Redesigning a minibinder against a bacteriophage QLRG family DNA packaging protein

The binder covered a largely helical surface of its target, a bacteriophage QLRG family DNA packaging protein from Clostridia, or possibly one domain of it. Aromatic and aliphatic side chains lay there alongside charged and polar ones. The structures and binding changes described here were all computed from models of the interface, not measured.

Target sequence: MVSLNETKAFLRIDSSHEDALITSFITSAEDIVESVLRYPLSDFLLDGGTLPELVKTTVWYVVSQFYEFRENVDIRKLTETASLLLTSYRRKEW

Starting binder, 93 residues: SKKSRKKMIKFLKKLLKEMRKWKKIVKKKSKKAAKEMKKIIKKFEKNVKKFKKGKLSEKQMIQITTNALKDIEKIDKKAAKKLLHLFMRYLIA

Backbone model:
Amino acid sequence: MVSLNETKAFLRIDSSHEDALITSFITSAEDIVESVLRYPLSDFLLDGGTLPELVKTTVWYVVSQFYEFRENVDIRKLTETASLLLTSYRRKEW
Amino acid sequence: SKKSRKKMIKFLKKLLKEMRKWKKIVKKKSKKAAKEMKKIIKKFEKNVKKFKKGKLSEKQMIQITTNALKDIEKIDKKAAKKLLHLFMRYLIA
């Protein structure tokens, strides 16, 4: 759902030889963001079929953490950060 | 920590400057939209002052920042995109 080419532009990657790796990071990042939101990403699509910018840029943040740290990524910390960033997409009314 | 708080204050000042720049750009298209964006910027600036005084945690300030940028997206998507890129680069750094 999140574009490979836009993700590469955000990461400032010009080559194609890591495309498969970055695609797998996008999939993992989307799964984490969906877990944080507790709904599929498709539920958040705006009219015109695009994700809200805050949701999309949070996916990019998570991808950046996988890309930089690889096997040393701190899943717990990045998930906490994603949850914090996306708090406004959670119901607060009680 | 003192170091991470100082880094966030530097970023927040930069973000405010960029918000004011985008308000001017938006005003060229709609005076009404710029007026609404001015309200968001004023509220955000008050919270940055509270943060500088130590009255807000870093987590609270992050949440305030995301709320402001979400509100700006409702006014102008291009402005929100640029501001969110700046914010995410700060978080990555």

The binder's third helix lay against target residues including L54, L84, L85 and Y89, while its fourth met F10, E53, T57, W60 and Y61. Each step made one or two replacements in the binder and was compared with the working design, the best found up to that point.

1. N to S at position 67 and K to N at position 81 together left predicted affinity essentially unchanged. On the third helix, N67 had only grazed target S88, and serine made no consistent contact. On the fourth, N81 still rested against target E53, as lysine had, and added a hydrogen bond to it. That bond brought the pair no net advantage, and the starting sequence remained the working design.

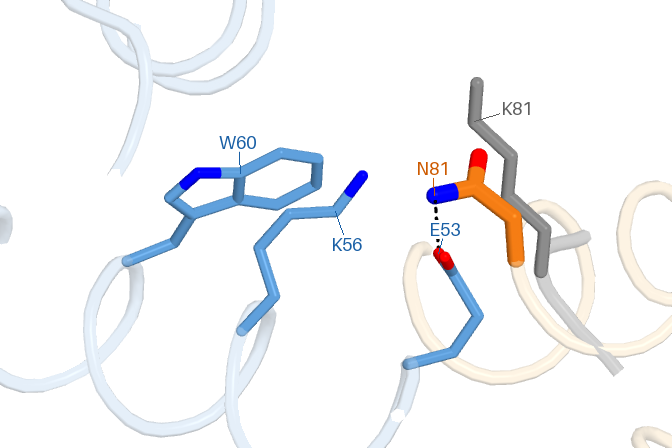
K to N at binder position 81, with the old side chain in gray, the new one in orange, and target E53, K56 and W60 in blue. These views use one predicted model apiece and draw its polar contacts as dashes; some don't hold up in repeat predictions, and the text doesn't count them.

2. K to E at position 81 was computed to be neutral and was not kept. Glutamate still lay against target E53, although it brought like charges together. Tolerance of a charge reversal suggested that this position contributed little through electrostatics.

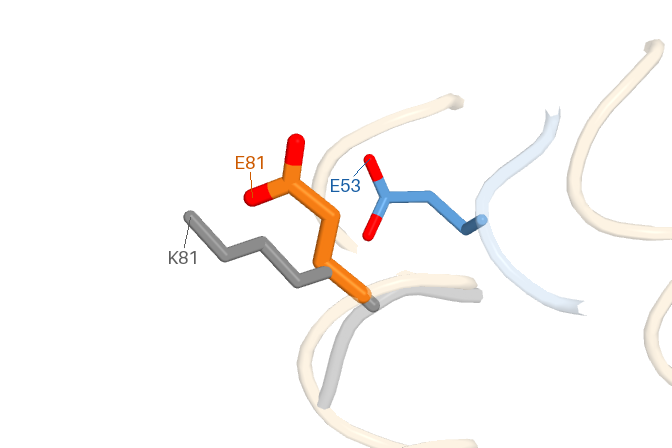
K to E at binder position 81, beside target E53.

3. R to K at position 89 gave a poorer predicted binder and was discarded. On the fourth helix, arginine had hydrogen-bonded to the backbone of target F10 and packed against F10 and R12. Lysine lost these contacts but stayed near the like charge of R12. Arginine's longer reach and flat guanidinium group probably supplied what a positive charge alone could not.

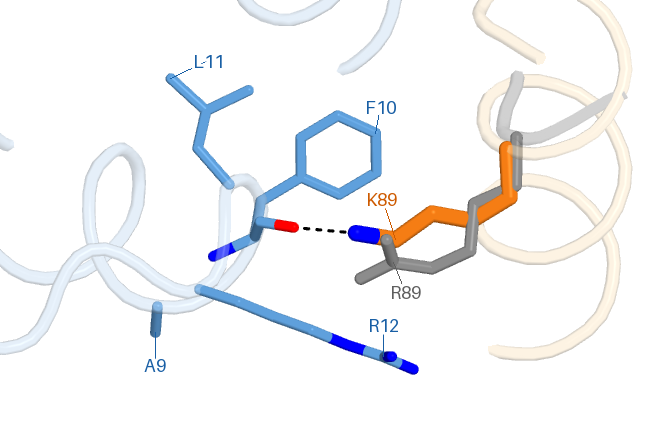
R to K at binder position 89, with target A9, F10, L11 and R12.

4. With M to A at position 88, predicted affinity decreased sharply. Methionine had reached from the fourth helix to target F10, T57 and L85. With alanine, the model could no longer place the binder reliably, so the new contacts could not be described. A methyl group was presumably too small to fill this mostly nonpolar space, and methionine stayed.

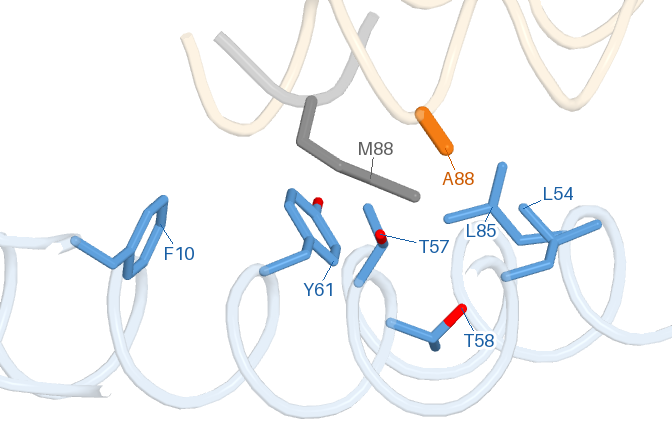
M to A at binder position 88, among target F10, T57, Y61 and L85.

5. K to L at position 77, combined with R to T at position 89, was computed to be strongly unfavorable. On the fourth helix, L77 still touched target E53 but could not form lysine's hydrogen bond to T50. T89 had no lasting contact, giving up arginine's hold on F10. Binder H85, L91 and I92 also lost packing against target W60, Y61 and F10, respectively. The loss agreed with step 3, but could not be assigned to one replacement, and neither was retained.

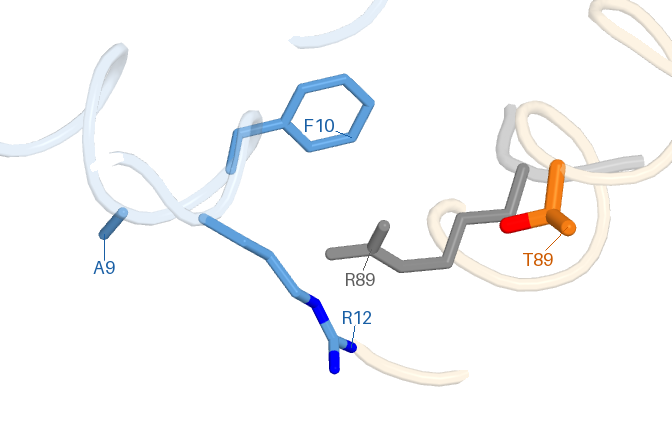
R to T at binder position 89, near target A9, F10 and R12.

6. H to R at position 85 increased predicted affinity. Both side chains packed against target W60 from the fourth helix, and arginine also came near the like charge of K56. Arginine can lie favorably across an aromatic ring, which may have helped, but the contacts did not clearly explain the gain. R85 entered the working design.

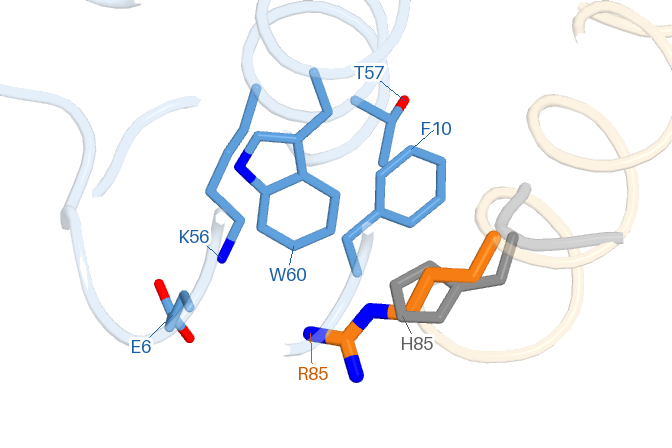
H to R at binder position 85, with target E6, F10, K56, T57 and W60.

7. K to F at position 59 and I to M at position 92 produced a much poorer predicted binder. On the third helix, phenylalanine packed against target L84, as lysine had. At the end of the fourth, methionine kept isoleucine's contacts with target F10 and S64 but lost Y61. Binder R85 gained contact with F10, while Q63 lost a hydrogen bond to target T87. Branched isoleucine may have fitted the aromatic rings better, although F59 could also have been responsible. Both replacements were dropped.

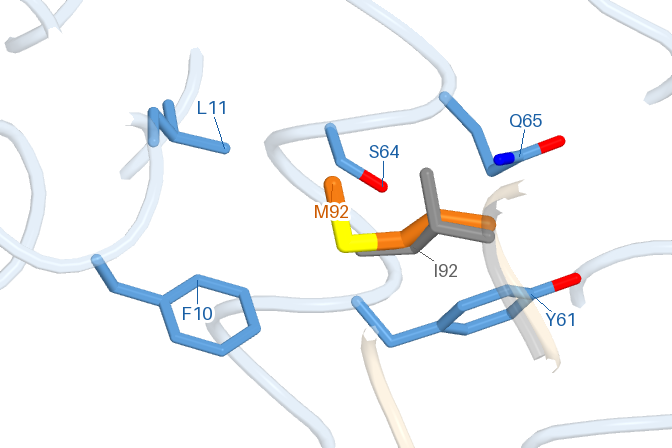
I to M at binder position 92, with target F10, Y61 and S64.

8. After T to V at position 66 and K to R at position 81, predicted affinity decreased steeply. On the third helix, valine packed against target L54 and L85, just as threonine had. R81 added a salt bridge to target E53 and, like lysine, lay near K56. These seemingly reasonable contacts did not account for the loss, and the pair was set aside.

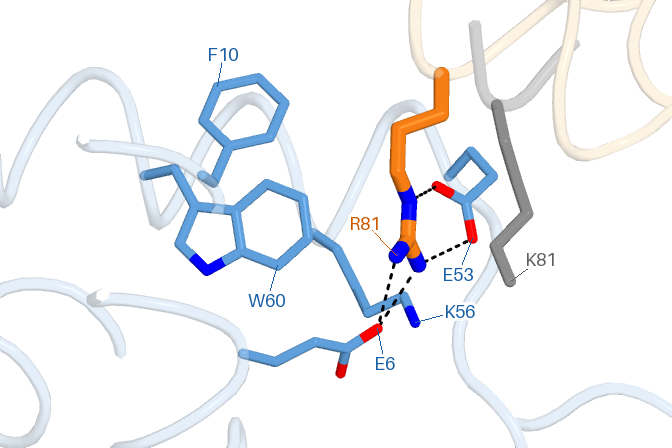
K to R at binder position 81, near target E53, K56 and W60.

9. N to L at position 67 with F to E at position 87 was computed to be highly unfavorable. Leucine packed against target S88, which asparagine had scarcely reached. On the fourth helix, phenylalanine had rested on target L85, whereas glutamate made only glancing contact. Binder R85 gained a salt bridge to target E53, but K77 lost its hydrogen bond to T50. Putting a carboxylate beside a leucine in place of an aromatic ring was a plausible cost, though it was not tested alone. The working design stood.

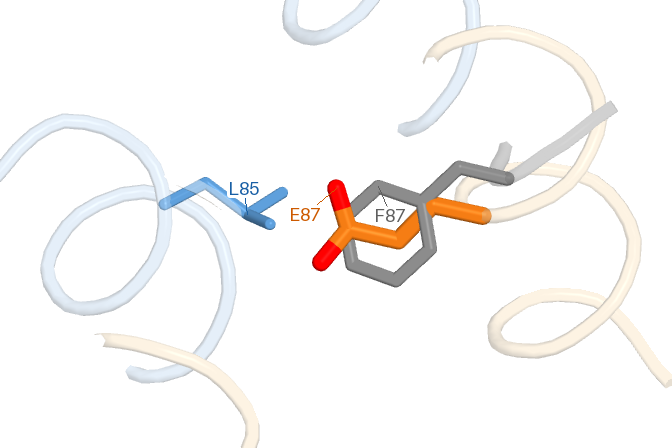
F to E at binder position 87, beside target L85.

10. T to V at position 66, this time with I to R at position 92, gave a far poorer predicted binder. V66 touched target L85 but no longer L54. R92 kept contact with target Y61 and S64 and hydrogen-bonded to S64, but lost F10. Binder K77 exchanged its hydrogen bond to target T50 for a salt bridge to E53. A charged group may have suited the aromatic patch badly, but V66 had now appeared in two unfavorable pairs and was equally suspect. Neither replacement was carried forward.

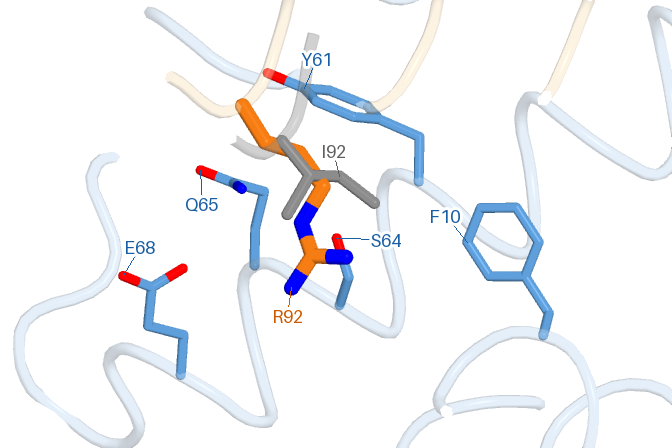
R in place of I at binder position 92, with target F10, Y61, S64 and E68.

11. With T to G at position 66, predicted affinity increased. Glycine hardly touched target L54 and L85, where threonine had packed, but binder I62 gained contact with target L85, and binder L84 with target T57. Although glycine usually destabilizes helices, removing the side chain may have let the neighboring residues settle closer. This reading was also consistent with the results for valine, which is about as bulky as threonine. G66 joined R85 in the working design.

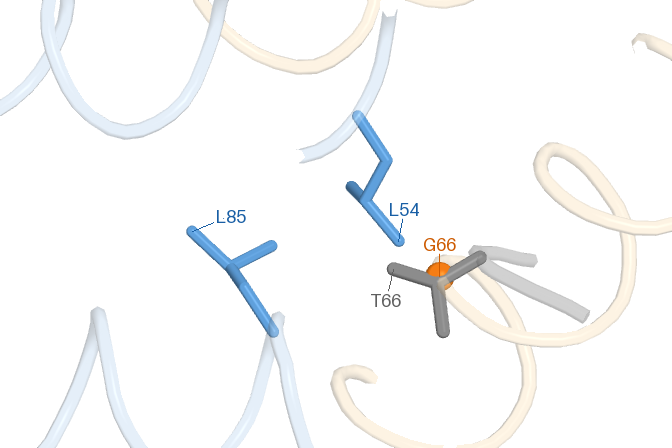
T to G at binder position 66, facing target L54 and L85.

12. L to T at position 84 and M to I at position 88 together made a better predicted binder. On the fourth helix, T84 preserved leucine's contacts with target E53, L54 and T57. I88 kept those of methionine with F10, T57 and L85 and added Y61. Binder R85 gained a salt bridge to target E6 and packing against F10, while K70 moved its hydrogen bond to the backbone of target S88. The two β-branched side chains may have fitted this surface more snugly, but their contributions could not be separated. Both were kept.

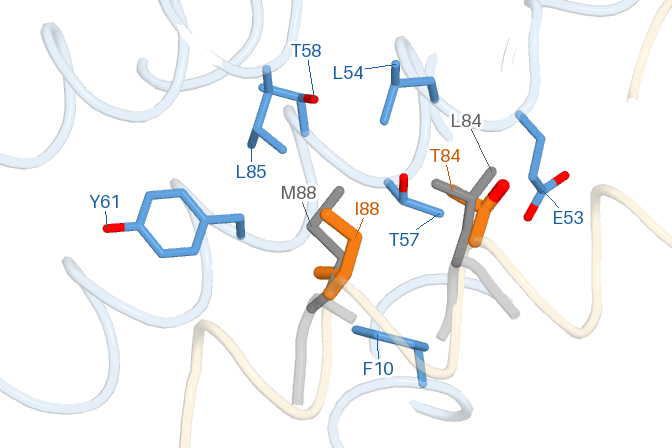
L to T at binder position 84 and M to I at position 88, with target F10, E53, L54, T57, Y61 and L85.

13. Q to V at position 63 and R to H at position 85 had little combined effect on predicted affinity. On the third helix, valine kept contact with target L84 and replaced glutamine's hydrogen bond to T87 with packing. Histidine gave up arginine's salt bridges to target E6 and E53, but hydrogen-bonded to E53 and still lay against F10 and W60. Either arginine's advantage had narrowed in this background or valine had compensated. The working design retained Q63 and R85.

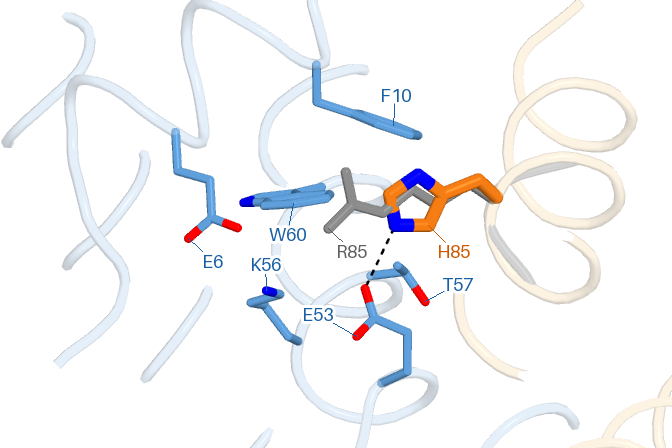
R to H at binder position 85, with target E6, F10, E53, K56 and W60.

14. K to R at position 70 yielded an equivalent predicted binder. From the third helix, both residues hydrogen-bonded to the backbone of target S88 and packed against Y89, and arginine added packing against S88. Either long, basic side chain apparently served, and lysine stayed.

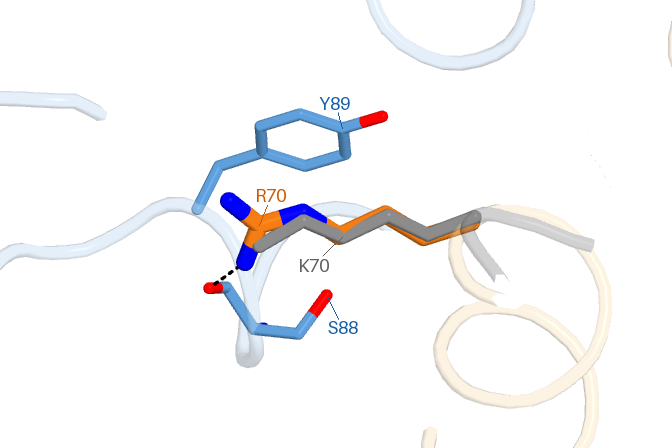
K to R at binder position 70, beside target S88 and Y89.

15. For Q to L at position 63, the computed effect was negligible. Leucine lost glutamine's contact with target L84 and packed against T87 instead of hydrogen-bonding to it. As in step 13, that bond appeared replaceable, but there was no gain and Q63 remained.

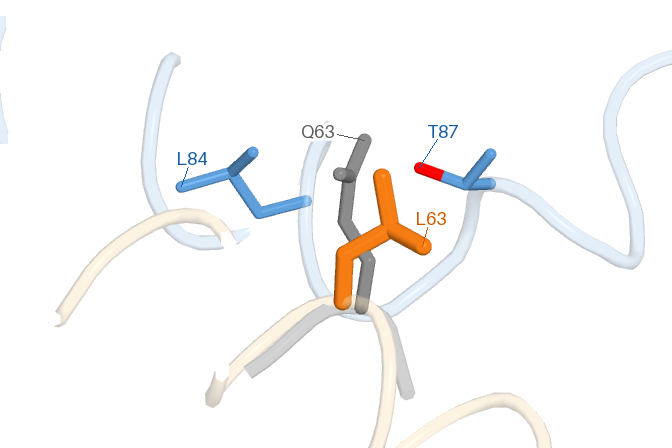
Q to L at binder position 63, near target L84 and T87.

16. K to T at position 81 left predicted affinity about where it was, and was not adopted. Threonine rested against target E53 just as lysine had, suggesting again that this contact needed neither length nor positive charge.

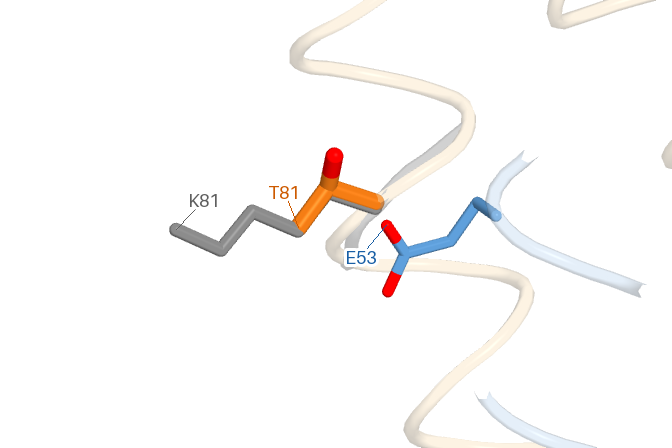
K to T at binder position 81, beside target E53.

The best design overall was the one from step 12, carrying G66, T84, R85 and I88. It was a far better predicted binder than the starting sequence, and its interface was modelled with confidence.

Final binder: SKKSRKKMIKFLKKLLKEMRKWKKIVKKKSKKAAKEMKKIIKKFEKNVKKFKKGKLSEKQMIQITGNALKDIEKIDKKAAKKLTRLFIRYLIA

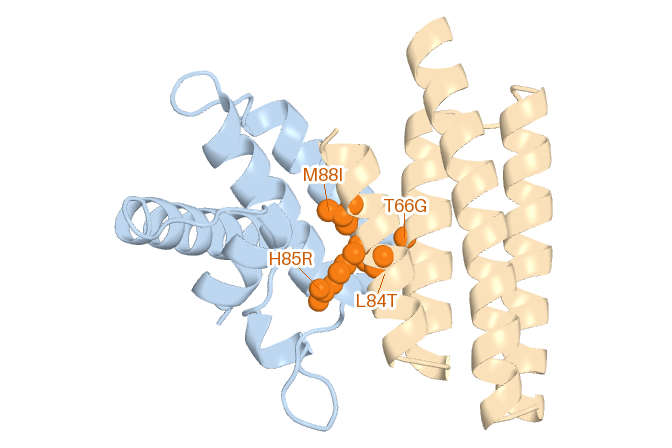
The whole final complex, with the target in pale blue, the binder in pale orange, and the side chains that differ from the start as orange spheres.

The predictions favored a nonpolar core against target F10, T57, Y61 and L85. Binder position 88 needed a substantial hydrophobic side chain, with isoleucine in the best design and threonine accompanying it at 84. F87, L91 and I92 completed this core, and replacements at 87 and 92 were unfavorable, although tested only in pairs. Opposite target L54 and L85, position 66 did best with no side chain at all.

Around the core, the predictions favored arginine at binder position 89, reaching the backbone of target F10, and at 85, lying against W60 and bridging to E6 and E53, although histidine with V63 was comparable. Position 70 accepted lysine or arginine against target S88 and Y89. Positions 63 and 81 tolerated varied chemistry, and an added hydrogen bond or salt bridge at 81 brought no net gain. The clearest things to avoid were alanine at 88 and lysine at 89, followed, less certainly, by valine at 66 and charged side chains at 87 or 92.